Scientist: The starting design is a 77-residue minibinder against a PIN family toxin from Prosthecomicrobium hirschii. How does it sit?

The target: MIDPFLIDECLYPGLVGVANARGHHATHVVHRGLQGRRDEHLMPFILQGNFIFVTSNTRDFLRLYAREAIHPGLILFLPGNLDRDLQAEFFAIALDTVEAMDDLINKVVEVRSDRSVTIRTLSKG

The starting binder: MEELIQELRENLEQHRNLMERLARAREALRRAREEGESEEVIREAEDEVKSVEGLIRLAKRQVARSRRKIAEAIAAA

This is the structural model for those sequences.
Amino acid sequence: MIDPFLIDECLYPGLVGVANARGHHATHVVHRGLQGRRDEHLMPFILQGNFIFVTSNTRDFLRLYAREAIHPGLILFLPGNLDRDLQAEFFAIALDTVEAMDDLINKVVEVRSDRSVTIRTLSKG
Amino acid sequence: MEELIQELRENLEQHRNLMERLARAREALRRAREEGESEEVIREAEDEVKSVEGLIRLAKRQVARSRRKIAEAIAAA
């Protein structure tokens, strides 16, 4: 069973529907009343719920996740300024990858502009 | 087999470290309530306890996976 997804404020809330259509639980930062929060203040919420976080804010969240000895996993869309259709495409690619994995604990899944995917381990060493 | 055993040891140590962190977080919350700290301070302490409980759930899954890998390796031998 895949842990629930939390979709960052910078991404289209309709991505919740993309996850739900494939049998996954998801919510969005705005739907949880977390909009406008500093990134570091999202971390307790993410950790409490074991959310797989989805964002295009690569630099800030890589820094925050590198501080954790263990975390539920992070999905990154590396291109910035993706429109809604591209976000759905990138998220679908990420979900294809995640569904083939045992779990995302301490993993970062990066979807690149050419639609290739990199999976790497990131945690406080 | 030695790699799998080492993985289990590391995952068990991580789980132990988180249990110690949980004990400290619970003590900090207890003290904050007894000393009449602000609602914000108490809420931050509550958040830490909940965060560590979340991390322990992940650590338990890693330990369980490590044990399963060892059992499968033994059964295949």
């Amino acid at each position: 069973m895949i842990d629930p997804f939390l979709i960052d404020e910078c991404l289209y809330p309709g991505l919740v529907g993309v996850a739900n259509a494939r049998g996954h639980h998801a919510t969005h930062v705005v739907h949880r009343g977390l909009q406008g929060r500093r990134d570091e203040h999202l971390m307790p919420f993410i950790l409490q719920g074991n959310f797989i976080f989805v964002t295009s804010n690569t630099r800030d969240f890589l820094r925050l996740y590198a501080r954790e000895a263990i975390h539920p996993g992070l999905i990154l869309f590396l291109p910035g300024n993706l429109d809604r259709d591209l976000q759905a495409e990138f998220f679908a690619i990420a979900l294809d990858t995640v569904e083939a994995m045992d779990d995302l604990i301490n993993k970062v899944v990066e979807v690149r502009s050419d639609r290739s995917v990199t999976i790497r381990t990131l945690s406080k060493g | 087999m030695e790699e799998l055993i080492q993985e289990l040891r590391e995952n068990l140590e991580q789980h132990r470290n988180l249990m110690e962190r949980l004990a400290r977080a619970r003590e900090a919350l207890r003290r904050a309530r007894e000393e009449g700290e602000s609602e914000e301070v108490i809420r931050e302490a509550e958040d830490e306890v909940k965060s560590v409980e979340g991390l322990i759930r992940l650590a338990k899954r890693q330990v369980a996976r490590s044990r399963r890998k060892i059992a499968e390796a033994i059964a295949a031998a």

Colleague: These structures and effects are a model's predictions, plausible but unverified. The binder leans mainly on its second helix. Its L55 and L58 cover a largely nonpolar target patch of L47, I70, P72 and I105, and its G54 backbone hydrogen-bonds to target N50. Farther along, its R61 pairs with target D3, and its R65 with target D102 and D103. From the first helix, Q14 reaches target I70.

Scientist: In round one, would the binder mutations D47Q, S51D and R57T compromise its hold?

Colleague: Likely, and severely. Binder D47 and R57 originally hydrogen-bond to target Q48, while S51 grazes target P44, L47 and Q48. The variant has no reliable pose, and the blame can't be divided.

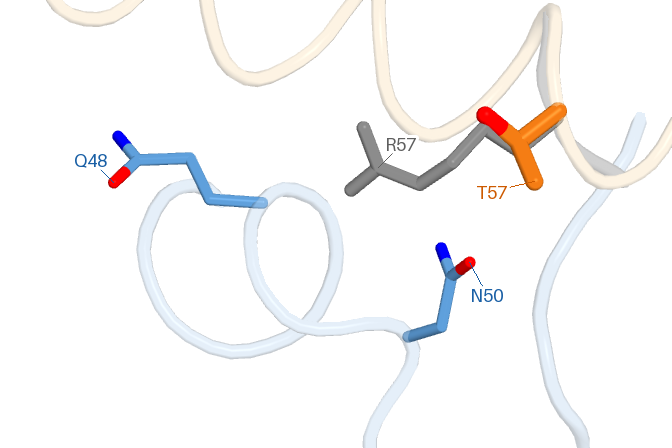
R57T overlaid on the earlier pose near target Q48 and N50, with the old side chain gray, the new one orange and target residues blue. These views use one predicted model apiece and draw its polar contacts as dashes; the description keeps to bonds found in a majority of the models.

Scientist: D47L with G54T: keep or toss?

Colleague: Toss; predicted binding falls sharply, with no dependable pose. Leucine can't make the side-chain hydrogen bond to target Q48, and threonine may crowd the spot where glycine brings the backbone close to target N50.

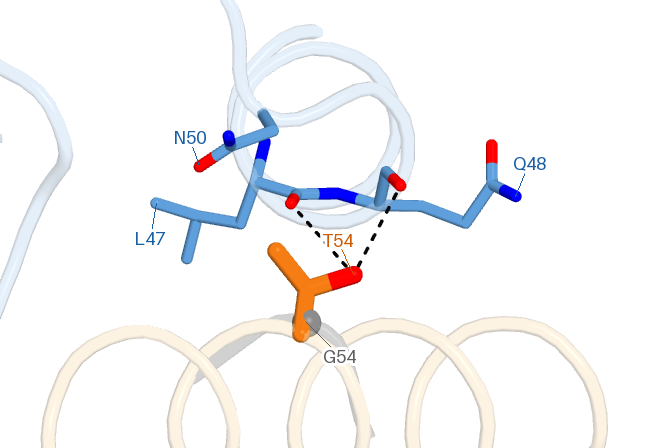
G54T beside target L47, Q48 and N50.

Scientist: After Q62D, does the binder attach better?

Colleague: No, far less well in the model, which can't place it confidently. The glutamine rests against target I105. A short, charged aspartate probably suits that nonpolar neighbor poorly, and nearby target acids may repel it.

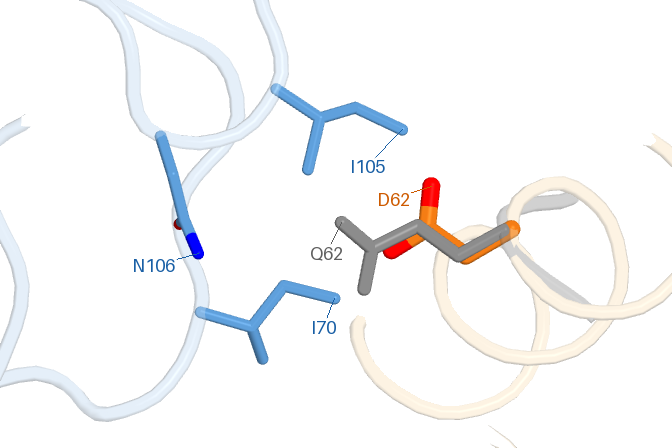
Q62D overlaid on the earlier pose near target I70, I105 and N106.

Scientist: With Q14N, Q62A and R65H, would binding suffer?

Colleague: Yes, it is expected to. All three side chains shorten. Binder N14 and A62 only brush the target, giving up close contact with its I70 and I105, and H65 loses the salt bridges to target D102 and D103.

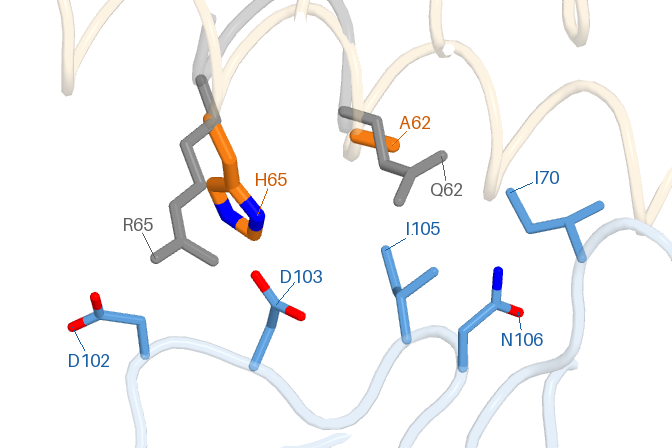
R65H and Q62A with target I70, D102, D103, I105 and N106.

Scientist: Would S51F weaken the hold?

Colleague: Very likely, and badly; no credible pose emerges. The serine only skims target P44, L47 and Q48, but I infer that the gap is too small for a phenyl ring.

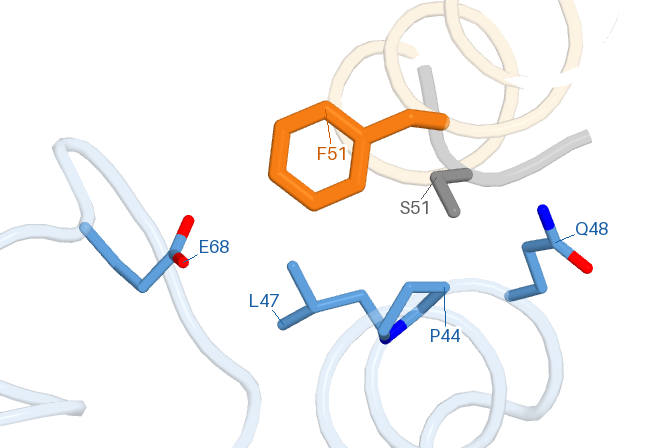
S51F among target P44, L47, Q48 and E68.

Scientist: Keep or toss Q14L plus L58V?

Colleague: Toss; computed binding is much worse. Binder position 14 still meets target I70. Valine at 58 keeps target I70 and I105 but loses N50, H71 and P72, and binder R61 slips off target I105. The shorter valine is the likelier cause, though it isn't tested alone.

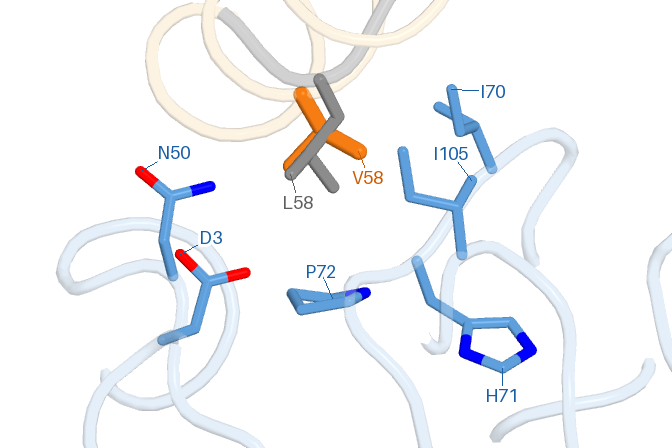
L58V with target D3, N50, I70, H71, P72 and I105.

Scientist: Does it attach better with Q62R and R65K?

Colleague: Yes, better by prediction, so this becomes the incumbent, the design to beat. Binder R62 lies against target I70 as well as I105, plausibly using its long carbon stem. K65 preserves both salt bridges, and binder Q14 gains a hydrogen bond to the backbone of target A69. The mutations share the credit.

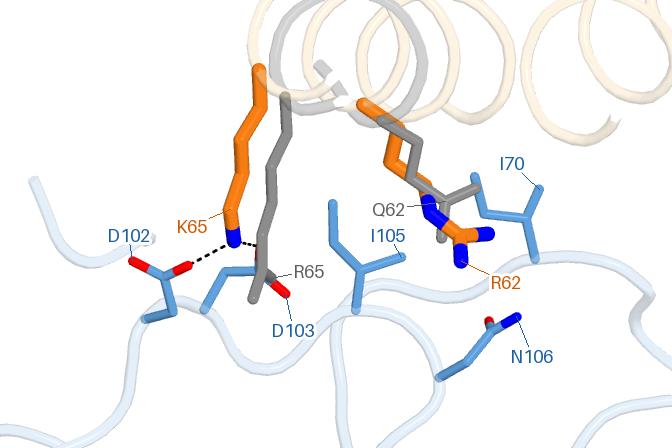
R65K and Q62R with target I70, D102, D103, I105 and N106.

Scientist: Would binding suffer from K50A and L58M?

Colleague: No, it should hold about steady in the model, and the incumbent stays. Binder A50 still touches target Q48, while M58 keeps target I70, P72 and I105 but not N50 or H71. Other changes may cancel out. Binder R61 gains a hydrogen bond to target N50, and R62 replaces K65 in pairing with target D103. However, binder Q14 loses its hydrogen bond, and E7 nears the like-charged target D102.

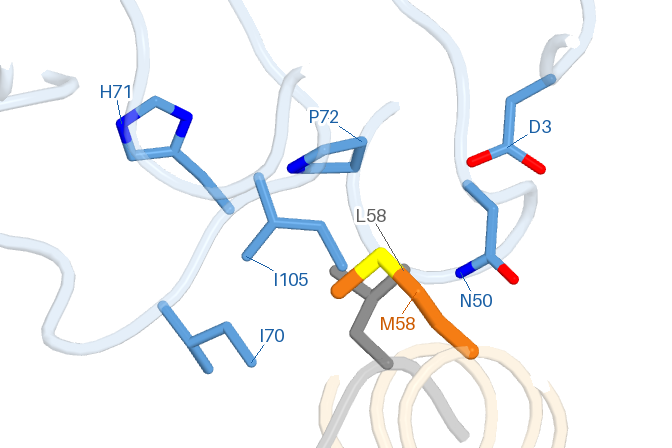
L58M with target D3, N50, I70, H71, P72 and I105.

Scientist: Would R21K with K65N compromise the hold?

Colleague: Yes, the predicted loss is large. Binder position 21 has no steady contact either way. Neutral N65 trades two salt bridges for a hydrogen bond to target D103, a plausible but unisolated cause.

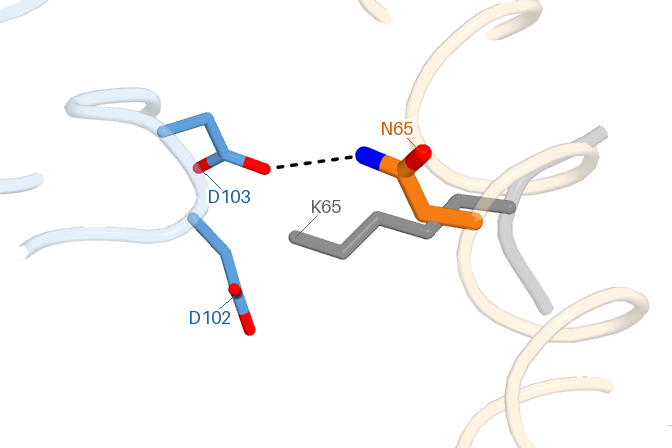
K65N facing target D102 and D103.

Scientist: Q14Y, S51E and R62M: keep or toss?

Colleague: Toss; modelled binding drops steeply, leaving no trustworthy pose. In the incumbent, binder Q14 bonds to target A69, S51 sits against target L47, and R62 covers target I70 and I105. Glutamate at 51 might crowd its spot, as I suspect phenylalanine does, but any of the three could be responsible.

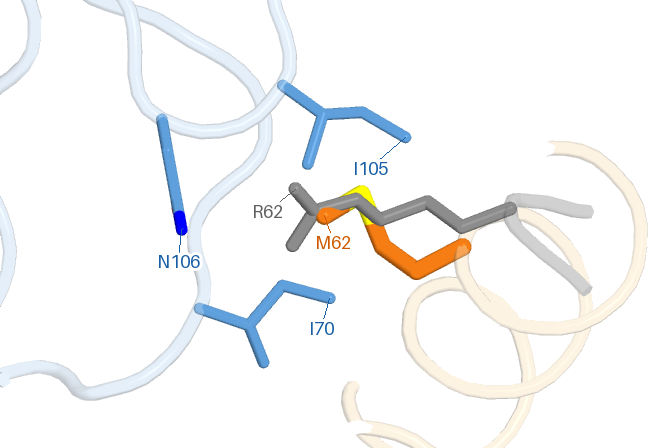
R62M near target I70, I105 and N106.

Scientist: Does R21Y make it attach better?

Colleague: No, far less well, according to the prediction. The arginine has no steady target contact, yet the variant can't be placed reliably. The contacts don't explain this.

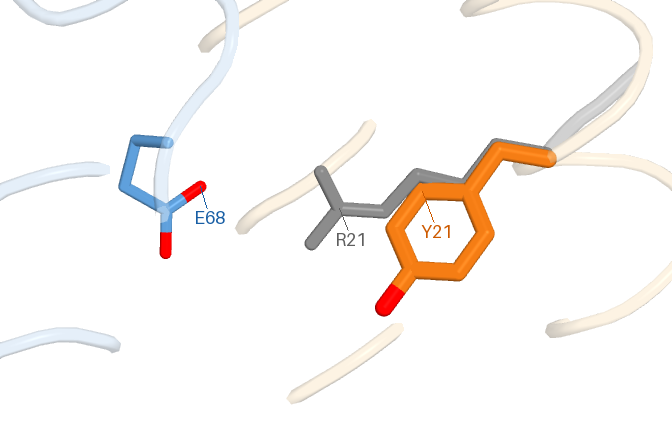
R21Y overlaid on the earlier pose near target E68.

Scientist: If Q14H were made, would binding suffer?

Colleague: Yes, predicted binding weakens. Glutamine both hydrogen-bonds to the backbone of target A69 and lies against target I70. Histidine does neither steadily, perhaps because its ring can't adopt the same geometry.

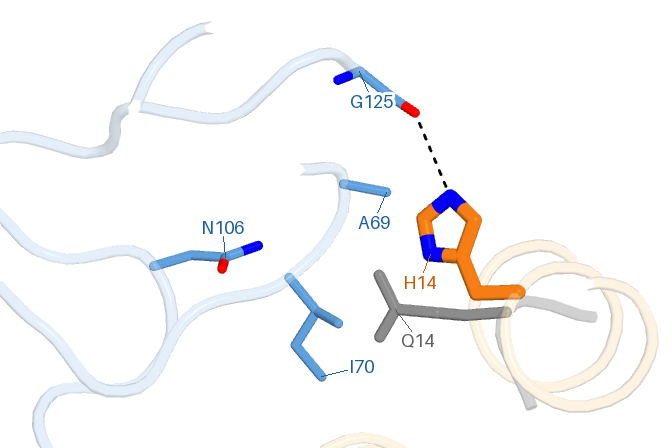
Q14H with target A69, I70, N106 and G125.

Scientist: Would L55M loosen the hold?

Colleague: Unlikely; the hold is expected to tighten, making this the new incumbent. Methionine meets the same target residues as leucine, L47 and I70, and its flexible chain may fit between them better. Binder R57 also gains a hydrogen bond to target N50.

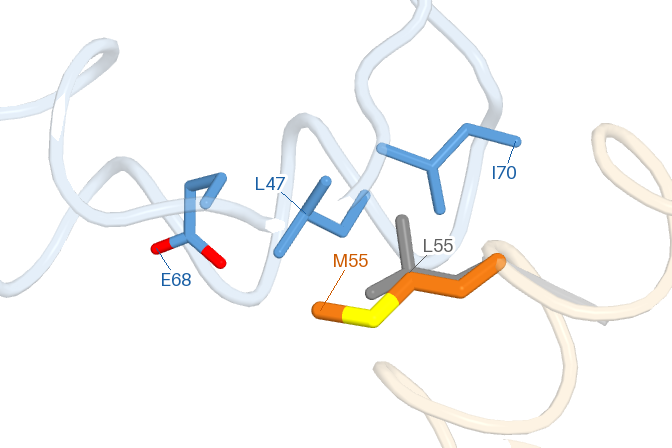
L55M with target L47, E68 and I70.

Scientist: Keep or toss L12Q, I56V and R57Q?

Colleague: Keep; computed binding improves, and all three join the incumbent. Binder positions 12 and 56 have no steady target contact before or after. Q57 gives up arginine's hydrogen bonds to target Q48 and N50, only grazing the latter. The contacts don't account for the gain, though those bonds seem dispensable.

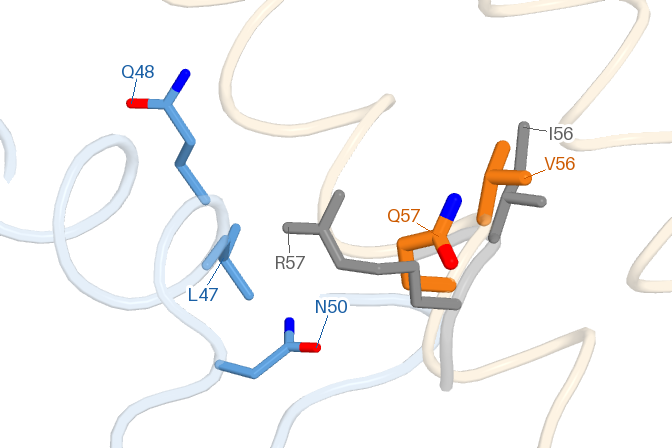
R57Q and I56V near target L47, Q48 and N50.

Scientist: After G54E and L58R, does it attach better?

Colleague: No, it is predicted to attach far less well, with no convincing pose. Glutamate adds bulk where the binder backbone meets target N50, and arginine brings charge to leucine's seat among target I70, P72 and I105. Either could be disruptive.

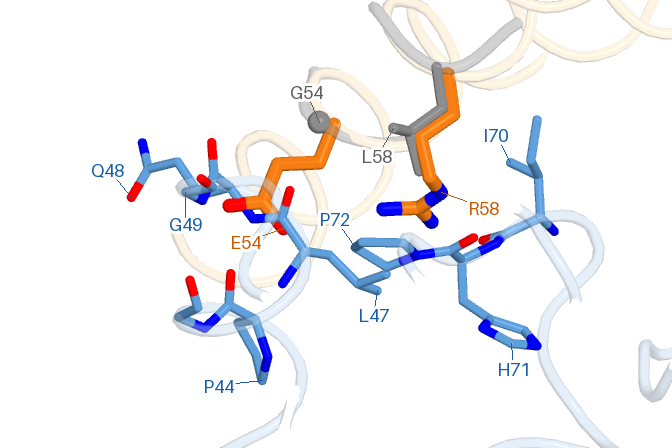
L58R and G54E overlaid on the earlier pose near target L47, Q48, I70, H71 and P72.

Scientist: Would binding suffer with E53Y and K65Y?

Colleague: Yes, heavily, in the model. Binder position 53 loses its faint contact with target Q48. Y65 touches and hydrogen-bonds to target D102, but both salt bridges go, again suggesting that positive charge matters there.

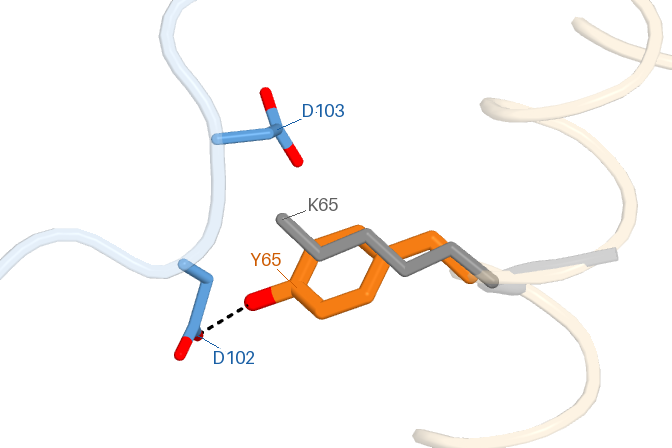
K65Y facing target D102 and D103.

Scientist: Which design comes out best?

Colleague: The one carrying L12Q, L55M, I56V, R57Q, Q62R and R65K. Its interface is confidently modelled, and its predicted binding is far better than the starting design's.

Its sequence: MEELIQELRENQEQHRNLMERLARAREALRRAREEGESEEVIREAEDEVKSVEGMVQLAKRRVAKSRRKIAEAIAAA

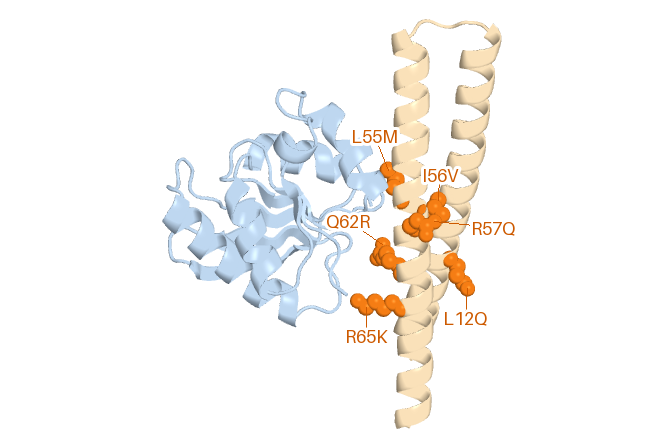
The final complex, with the target pale blue, the binder pale orange and side chains that differ from the start as orange spheres.

Scientist: So what does this target want from a binder?

Colleague: The predictions favor a nonpolar center, with binder M55 against target L47 and I70, and L58 reaching across target I70, P72 and I105. Methionine also appears tolerable at 58. Beside that center, they favor small residues, S51 and G54, and a long R62 over target I70 and I105. They also favor positive charge, with binder R61 facing target D3 and K65 facing target D102 and D103. Binder Q14 secures the edge at target A69, while D47 and K50 rest on target P44 and Q48.

The single mutations argue against phenylalanine at binder position 51, aspartate at 62, histidine at 14 and, for unclear reasons, tyrosine at 21. Less certainly, since the evidence comes from combinations, the predictions disfavor enlarging G54, shortening or charging L58, and removing the positive charge at 65.